Side-chain swaps in a nanobody designed against an acylphosphatase

The target was an acylphosphatase from unclassified Elusimicrobiota.

Target sequence: MVESCHIIFKGRVQGVGFRYTVMDIARTYPVKGFVRNLITGDVEVKVEGEKKIIEDFIKSIEKEMKRYIRKSEIDWGEYSGEFSKFEVRF

Starting nanobody, numbered sequentially along the chain: QVQLQESGGGLVQAGGSLRLSCAASGSTFSDYDMGWYRQAPGKLRELVAAIASNGRTFYADSVKGRFTISRDNAKNTVYLQMNSLKAEDTAVYYCNADLGSGGLFGAYWGQGTQVTVSS

Predicted structure:
């Protein structure tokens, strides 16, 4: 079953290559969605795929960027089907 | 607000080299993450290389070991050194600037520079 997940990463997460790290990780998972910087200083990820795959994807991001992340706000929702790839959005 | 101008594109033989430049104006260069993207006809724009405001670099797998991104804060310029060029590197290359830190809003793109690799 495919699902949708919305994550806000808080901390010193901009200017440290966070978005590009997420892109590298996303290439190894069958997921679609986006990553972007928010004007609040946070990094937003919206991702769709199988739930277990999304969980592993998030764990990989948190492992790689642990020293920068103060908090991860995770919100699960219903699959939209709106994404054809995983991309940096601006 | 940032304005970006790419240069250095052109026609080059396979195996050759080019260096792309992207001059930034109108804002503090060091506050932005800088990147190079490329788009071939009929394909989606893809990330080639990026350099974060803290100096950390990233490369697409297809260009690792061949391309090098760097930045010169004194000249407000980011470079892409492209070595061992292949036909599949043919594309329009775009410079991108986006928030690295601080409160400035927006992402900025250059107009692009054509790179054509002939075999």
């Amino acid at each position: 079953m495919v699902e949708s997940c919305h994550i806000i990463f808080k901390g010193r997460v901009q200017g440290v290559g966070f978005r590009y790290t997420v892109m590298d990780i996303a290439r190894t998972y069958p997921v679609k969605g986006f990553v972007r910087n928010l004007i609040t200083g946070d990094v937003e990820v919206k991702v769709e795929g199988e739930k277990k795959i999304i969980e592993d994807f998030i764990k990989s991001i948190e492992k790689e960027m642990k020293r920068y992340i103060r908090k991860s706000e995770i919100d699960w929702g219903e699959y939209s089907g709106e994404f054809s790839k995983f991309e940096v959005r601006f | 607000q940032v304005q970006l101008q790419e240069s250095g594109g052109g026609l080059v033989q396979a195996g050759g080299s080019l260096r792309l430049s992207c001059a930034a104006s109108g804002s503090t260069f060091s506050d932005y993450d800088m990147g190079w993207y490329r788009q071939a006809p009929g394909k989606l724009r893809e990330l080639v290389a990026a350099i974060a405001s803290n100096g950390r670099t990233f490369y697409a797998d297809s260009v690792k070991g061949r391309f090098t991104i760097s930045r010169d804060n004194a000249k407000n310029t980011v470079y892409l050194q492209m070595n061992s060029l292949k036909a599949e590197d043919t594309a329009v290359y775009y410079c991108n600037a986006d928030l690295g830190s601080g409160g400035l809003f927006g992402a900025y793109w250059g107009q692009g520079t054509q790179v054509t690799v002939s075999s």

All structures and outcomes were computed rather than measured, each effect coming from a comparison of predicted interfaces.

The first mutant combined N54H in CDR2 with N96M in CDR3 and was predicted to bind worse than the starting design, which remained the reference. Asn54 had only grazed target Gly15, Val16 and Tyr68, while Asn96 had rested against target Phe90. Both replacements were larger and may have crowded the interface, but the mutant could not be placed reliably, and neither swap could be blamed alone.

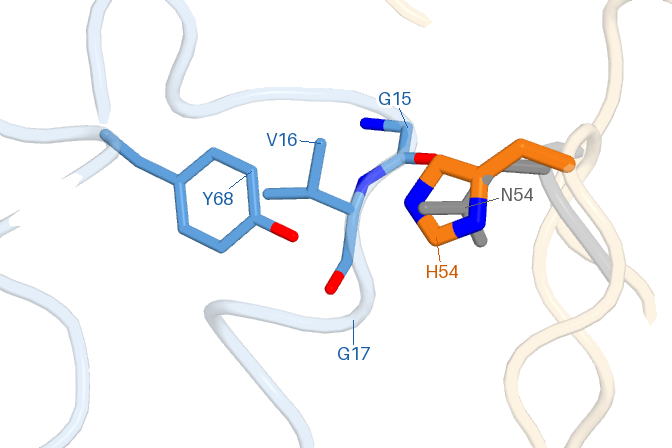
N54H laid onto the reference pose near target Gly15, Val16 and Tyr68, with the old side chain in gray, the new one in orange and target residues in blue. The close-ups each come from a single predicted structure, whose polar contacts are dashed; the text goes by what most predictions agree on, which may be fewer bonds.

With N54G and F58E, both in CDR2, predicted binding was greatly reduced. Phe58 had lain against Tyr20 on a target helix, and no dependable pose emerged for the mutant. Glutamate probably suited this aromatic surface poorly, particularly with target Asp24 nearby, although glycine at 54 could also have loosened the loop.

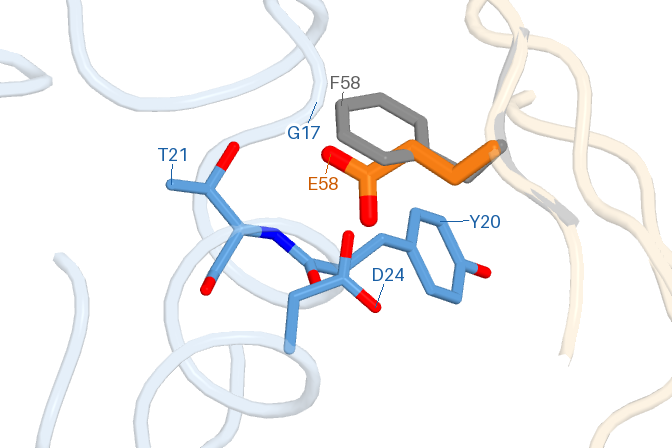
F58E laid onto the reference pose beside target Tyr20, Thr21 and Asp24.

D33Y in CDR1, paired with R56Y in CDR2, was strongly disfavored by the calculation. Asp33 had formed a salt bridge with target Arg19 and touched target Tyr20. Arg56 had bridged to target Glu64 and hydrogen-bonded to the backbone of target Val16. The mutant's pose was uncertain, but bulky, neutral tyrosines could not have reproduced either charge pairing.

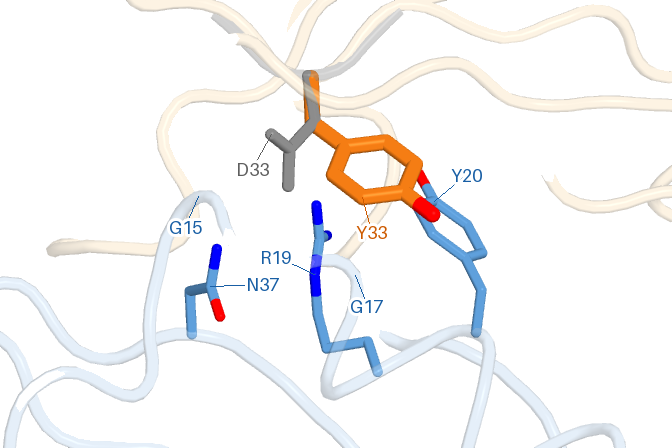
D33Y laid onto the reference pose near target Gly17, Arg19 and Tyr20.

F58L in CDR2 and G100T in CDR3 left predicted binding essentially unchanged, and neither was kept. Leu58 maintained the contact with target Tyr20 and also reached target Met23 and Asp24, suggesting that a nonaromatic hydrophobe could serve here. Thr100, like the glycine, only skimmed the target. Binder Arg56 gained contacts with target Gly17 and Thr21, and binder Phe105 with target Leu38, while framework Leu47 lost its contact with target Tyr20.

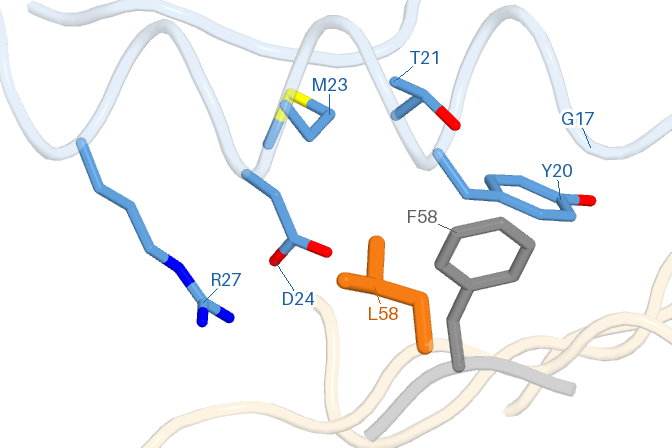
F58L beside target Tyr20, Met23 and Asp24.

The single CDR1 swap D33Q was expected to hurt severely. Glutamine remained polar but was longer than aspartate and lacked the charge that had paired with target Arg19. No reliable pose was obtained. Because nothing else was changed, this result tied the loss to position 33 and suggested a need for a short, acidic side chain.

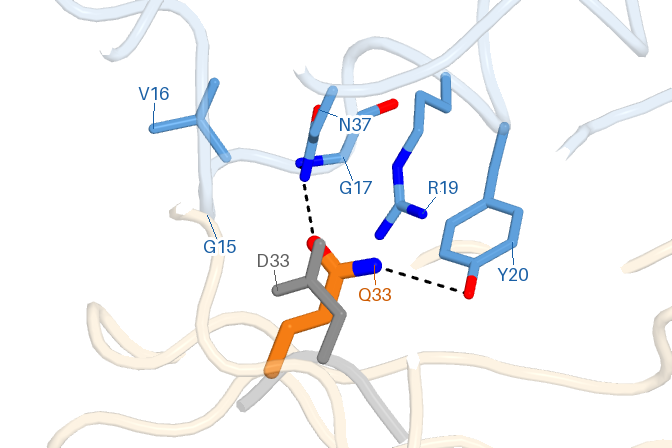
D33Q near target Gly17, Arg19 and Tyr20.

D98Y, alone in CDR3, was inferior to the reference by the score. Asp98 had also lain against target Arg19 and formed a salt bridge with it, and the tyrosine mutant had no well-defined pose. The arginine therefore appeared to need both binder aspartates, although the bulk of tyrosine may have added to the penalty.

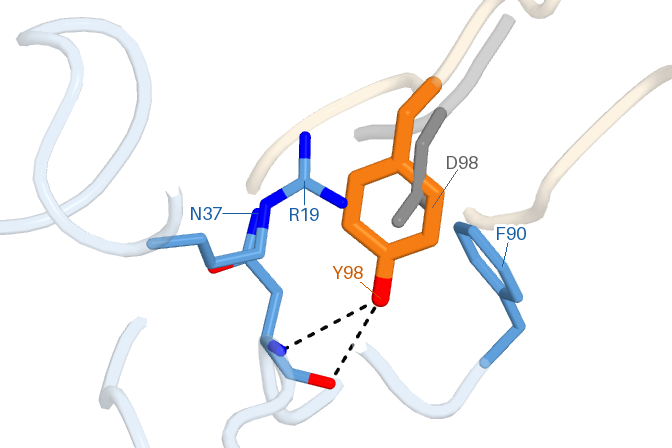
D98Y near target Arg19, Asn37 and Phe90.

The CDR1 swap Y32H was predicted to bind better and became the new reference. Tyr32 had made no consistent target contact, and His32 merely brushed target Gly15. Other binder residues gained more: Asp33 settled against target Gly15, Ser53 formed a backbone-to-backbone hydrogen bond with that glycine, and Phe105 reached target Asn37. The smaller ring may have helped indirectly, by letting the loops seat more closely.

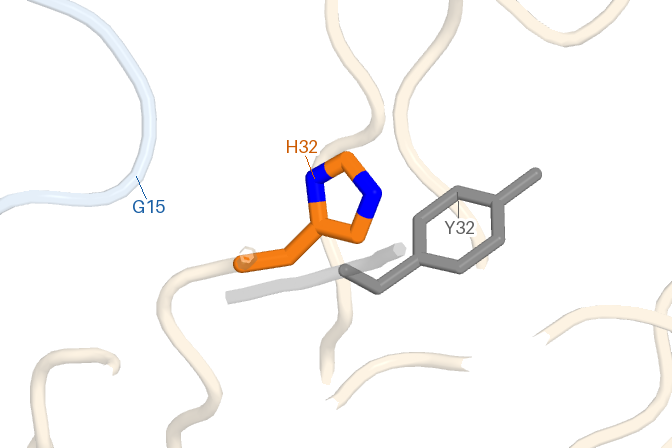
Y32H near target Gly15.

S101A and G103F, both in CDR3, were favored by the calculation and were carried forward together. Ser101 had only loosely approached target Gln14, Ile39, Thr40 and Gly41, whereas Ala101 hydrogen-bonded to target Gln14 through its own backbone. Position 103 made no lasting target contact as either glycine or phenylalanine. The new bond offered a plausible explanation, but an effect of Phe103 on loop shape could not be excluded.

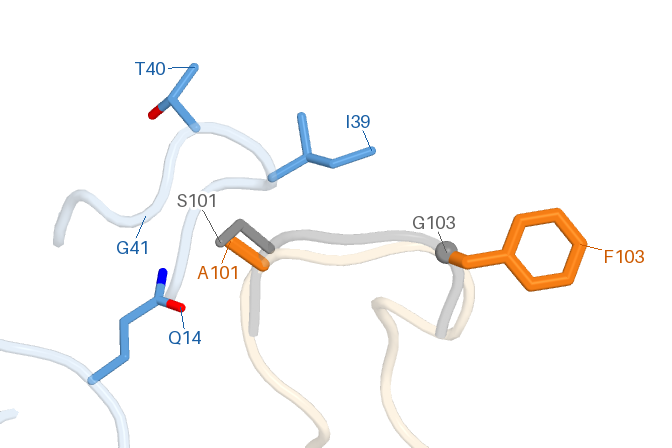
S101A and G103F with target Gln14, Ile39, Thr40 and Gly41.

A mutant carrying D33T in CDR1 and S53Q in CDR2 was predicted to bind far worse. In the reference, Asp33 paired with target Arg19, touched target Gly15 and Tyr20, and hydrogen-bonded to the backbone of target Gly17. Ser53 bonded to the backbone of target Gly15. The mutant could not be positioned with confidence. Threonine removed the charge, as glutamine had earlier, and Gln53 may have been too long for such a close approach.

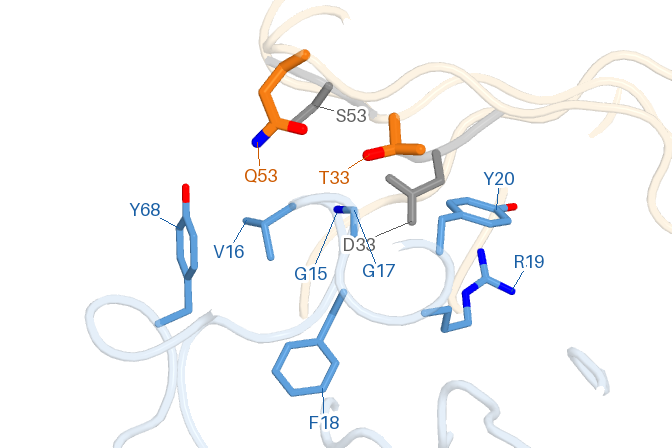
D33T and S53Q near target Gly15, Gly17, Arg19 and Tyr20.

Predicted binding also fell sharply with D98L and F105W in CDR3. Asp98 had contacted target Phe90 as well as pairing with target Arg19, and Phe105 had covered target Asn37, Leu38 and Ile39. No trustworthy pose was found. Loss of the acid was consistent with the D98Y result, while any cost of the larger tryptophan ring could not be separated from it.

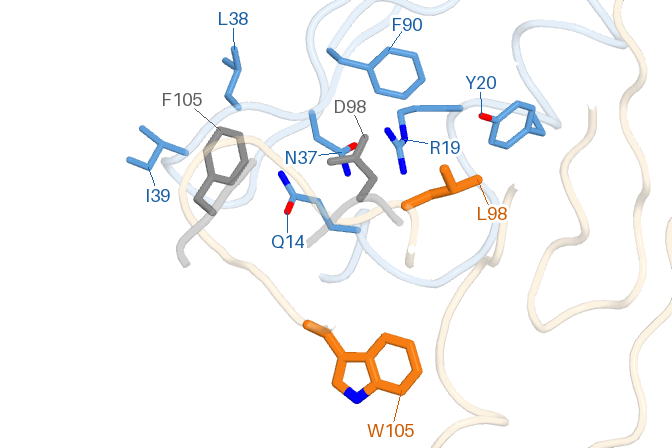
D98L and F105W near target Arg19, Asn37, Leu38, Ile39 and Phe90.

D31I in CDR1 with A101T in CDR3 was markedly inferior by the score. Ile31 gave up the aspartate's faint contact with target Gly15, and Thr101 lost the backbone bond to target Gln14. Binder His32 and Asn54 gained packing, but Asp33 lost its contacts with target Gly15 and Gly17, and framework Tyr37 lost a hydrogen bond to target Tyr20. Either branched side chain may have shifted the loops.

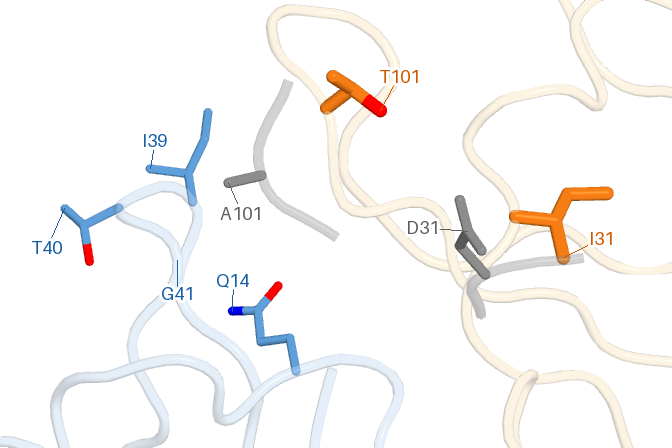
A101T and D31I, with target Gln14, Ile39, Thr40 and Gly41.

The CDR3 pair G100S and F105L was disfavored by the calculation. Ser100 grazed target Gln14 just as the glycine had. Leu105 retained target Ile39 but no longer covered Asn37 or Leu38. The reduced coverage was the likelier cause, since leucine lacks the broad, flat face of a phenyl ring.

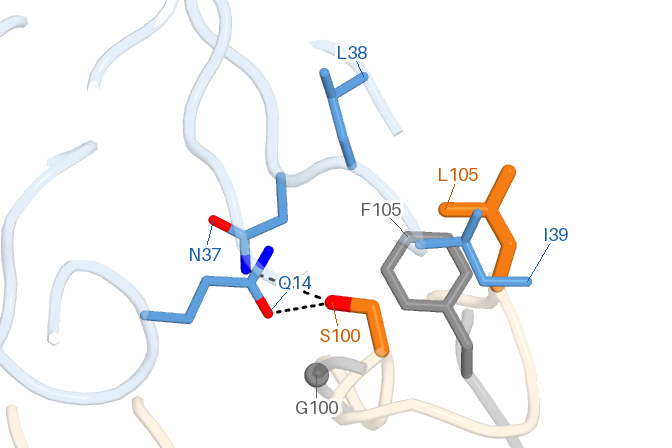
F105L and G100S near target Gln14, Asn37, Leu38 and Ile39.

S53A, a single swap in CDR2, was expected to hurt. Alanine only brushed target Gly15, losing both the side-chain and the backbone hydrogen bonding that serine had provided. The bonds from binder Asp33 to target Gly17 and from binder Tyr37 to target Tyr20 also disappeared. The serine hydroxyl thus seemed to position the surrounding interface, and small size alone was insufficient.

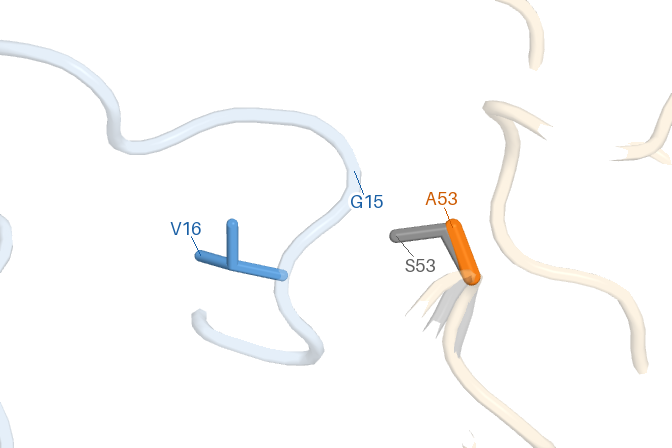
S53A beside target Gly15 and Val16.

Y59R in CDR2, combined with F105L in CDR3, greatly reduced predicted binding. Position 59 kept its hydrogen bond to target Arg27, which used the binder's backbone, while Leu105 made no persistent target contact. Binder Phe58 shifted from target Gly17 and Thr21 toward Met23 and Arg27, Arg56 gained packing on target Thr21, and Ser53 lost its backbone-to-backbone bond. Leucine again appeared a poor substitute, and the added positive charge near target Arg27 may have compounded the loss.

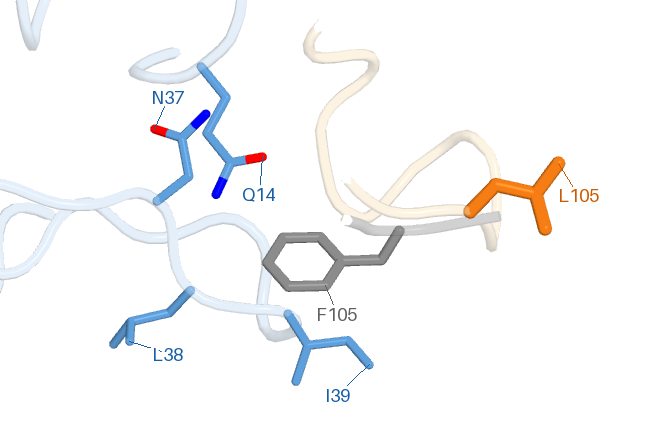
F105L near target Asn37, Leu38 and Ile39.

N54T in CDR2 with G100S in CDR3 improved predicted binding, and this mutant became the reference. Asn54 had been at the fringe of target Tyr68, whereas Thr54 packed against target Val16, a contact suited to its methyl group. Ser100 only skimmed target Gln14 and Gly15. The contacts pointed toward threonine as the source of the gain, but it was not tested alone.

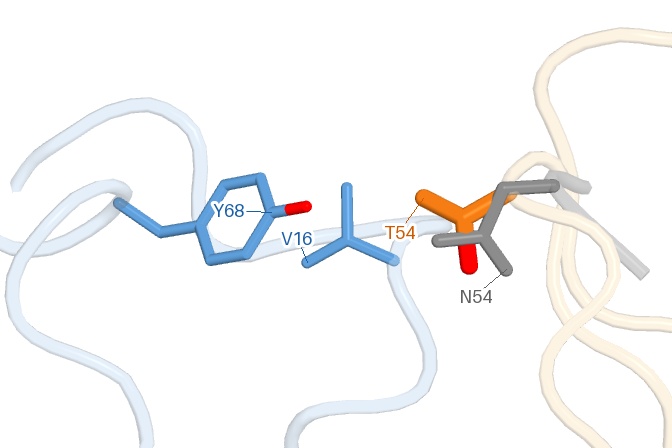
N54T near target Val16 and Tyr68.

The CDR3 swaps F105Y and A107L were predicted to bind much worse. Tyr105 held only target Ile39, losing Asn37 and Leu38, while Leu107 touched target Phe90 as alanine had. Binder Asp98 gained a hydrogen bond to target Asn37 but left Phe90, and binder Thr54 separated from target Val16. The added hydroxyl, the bulkier leucine or both may have displaced the binder.

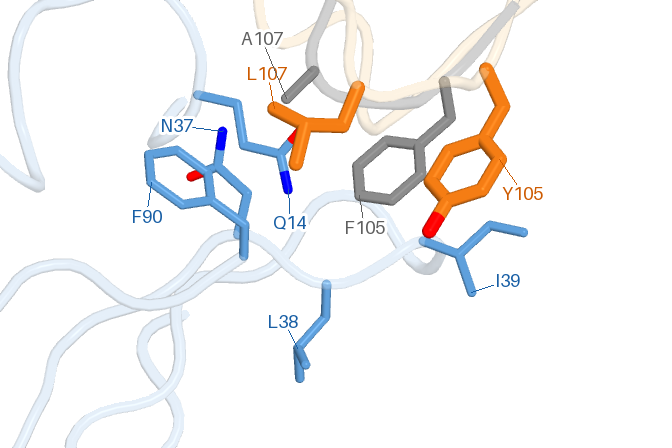
F105Y and A107L near target Asn37, Leu38, Ile39 and Phe90.

S100E in CDR3 was inferior by the score and was not retained. Serine had lightly touched target Gln14 and Gly15, and glutamate made similarly marginal contact with target Gln14 and Ile39. These contacts did not explain the decline, though the new charge found no salt-bridge partner.

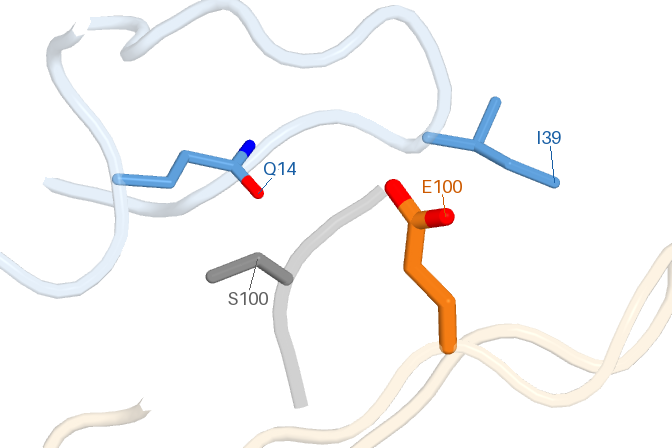
S100E near target Gln14 and Ile39, with the old binder laid onto the new pose.

The best design overall carried Y32H, N54T, G100S, S101A and G103F. It was predicted to bind far better than the starting nanobody, and its interface was modelled with confidence.

Final sequence: QVQLQESGGGLVQAGGSLRLSCAASGSTFSDHDMGWYRQAPGKLRELVAAIASTGRTFYADSVKGRFTISRDNAKNTVYLQMNSLKAEDTAVYYCNADLSAGFLFGAYWGQGTQVTVSS

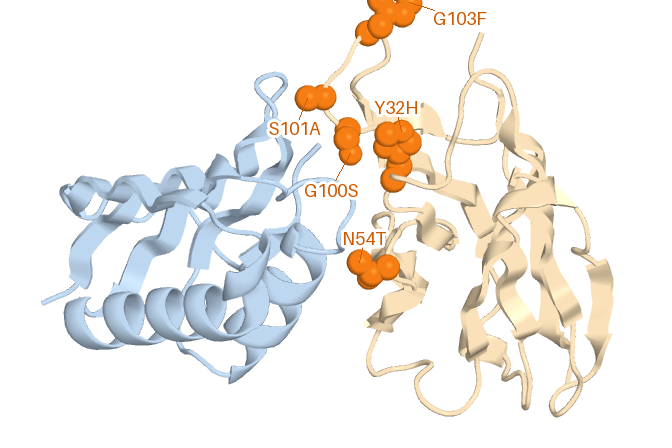
The final complex, with the target in pale blue, the binder in pale orange and side chains that differ from the start as orange spheres.

Taken together, the predictions favored acidic side chains at binder positions 33 and 98, both paired with target Arg19. Along the target loop from Gln14 to Gly17, they favored compact residues that allowed close hydrogen bonding or packing: serine at 53 and, in paired swaps, threonine at 54 and alanine at 101. Histidine was preferred to tyrosine at 32, apparently for its effect on neighboring contacts. Binder Arg56 supplied the positive partner for target Glu64.

The nonpolar contacts centered on target Tyr20, met by binder Leu47, Ala50 and Phe58, and on target Phe90, met by binder Tyr37, Ala107 and Trp109. Position 58 appeared to need a hydrophobe, with leucine tolerated. Phenylalanine at 105 best covered target Asn37 to Ile39, and every mutant replacing it fared worse, although each carried another swap. The predictions argued against neutralizing either aspartate at target Arg19, removing the hydroxyl at 53 or placing glutamate at 100, and less directly against bulkier side chains at 53, 101 and 107.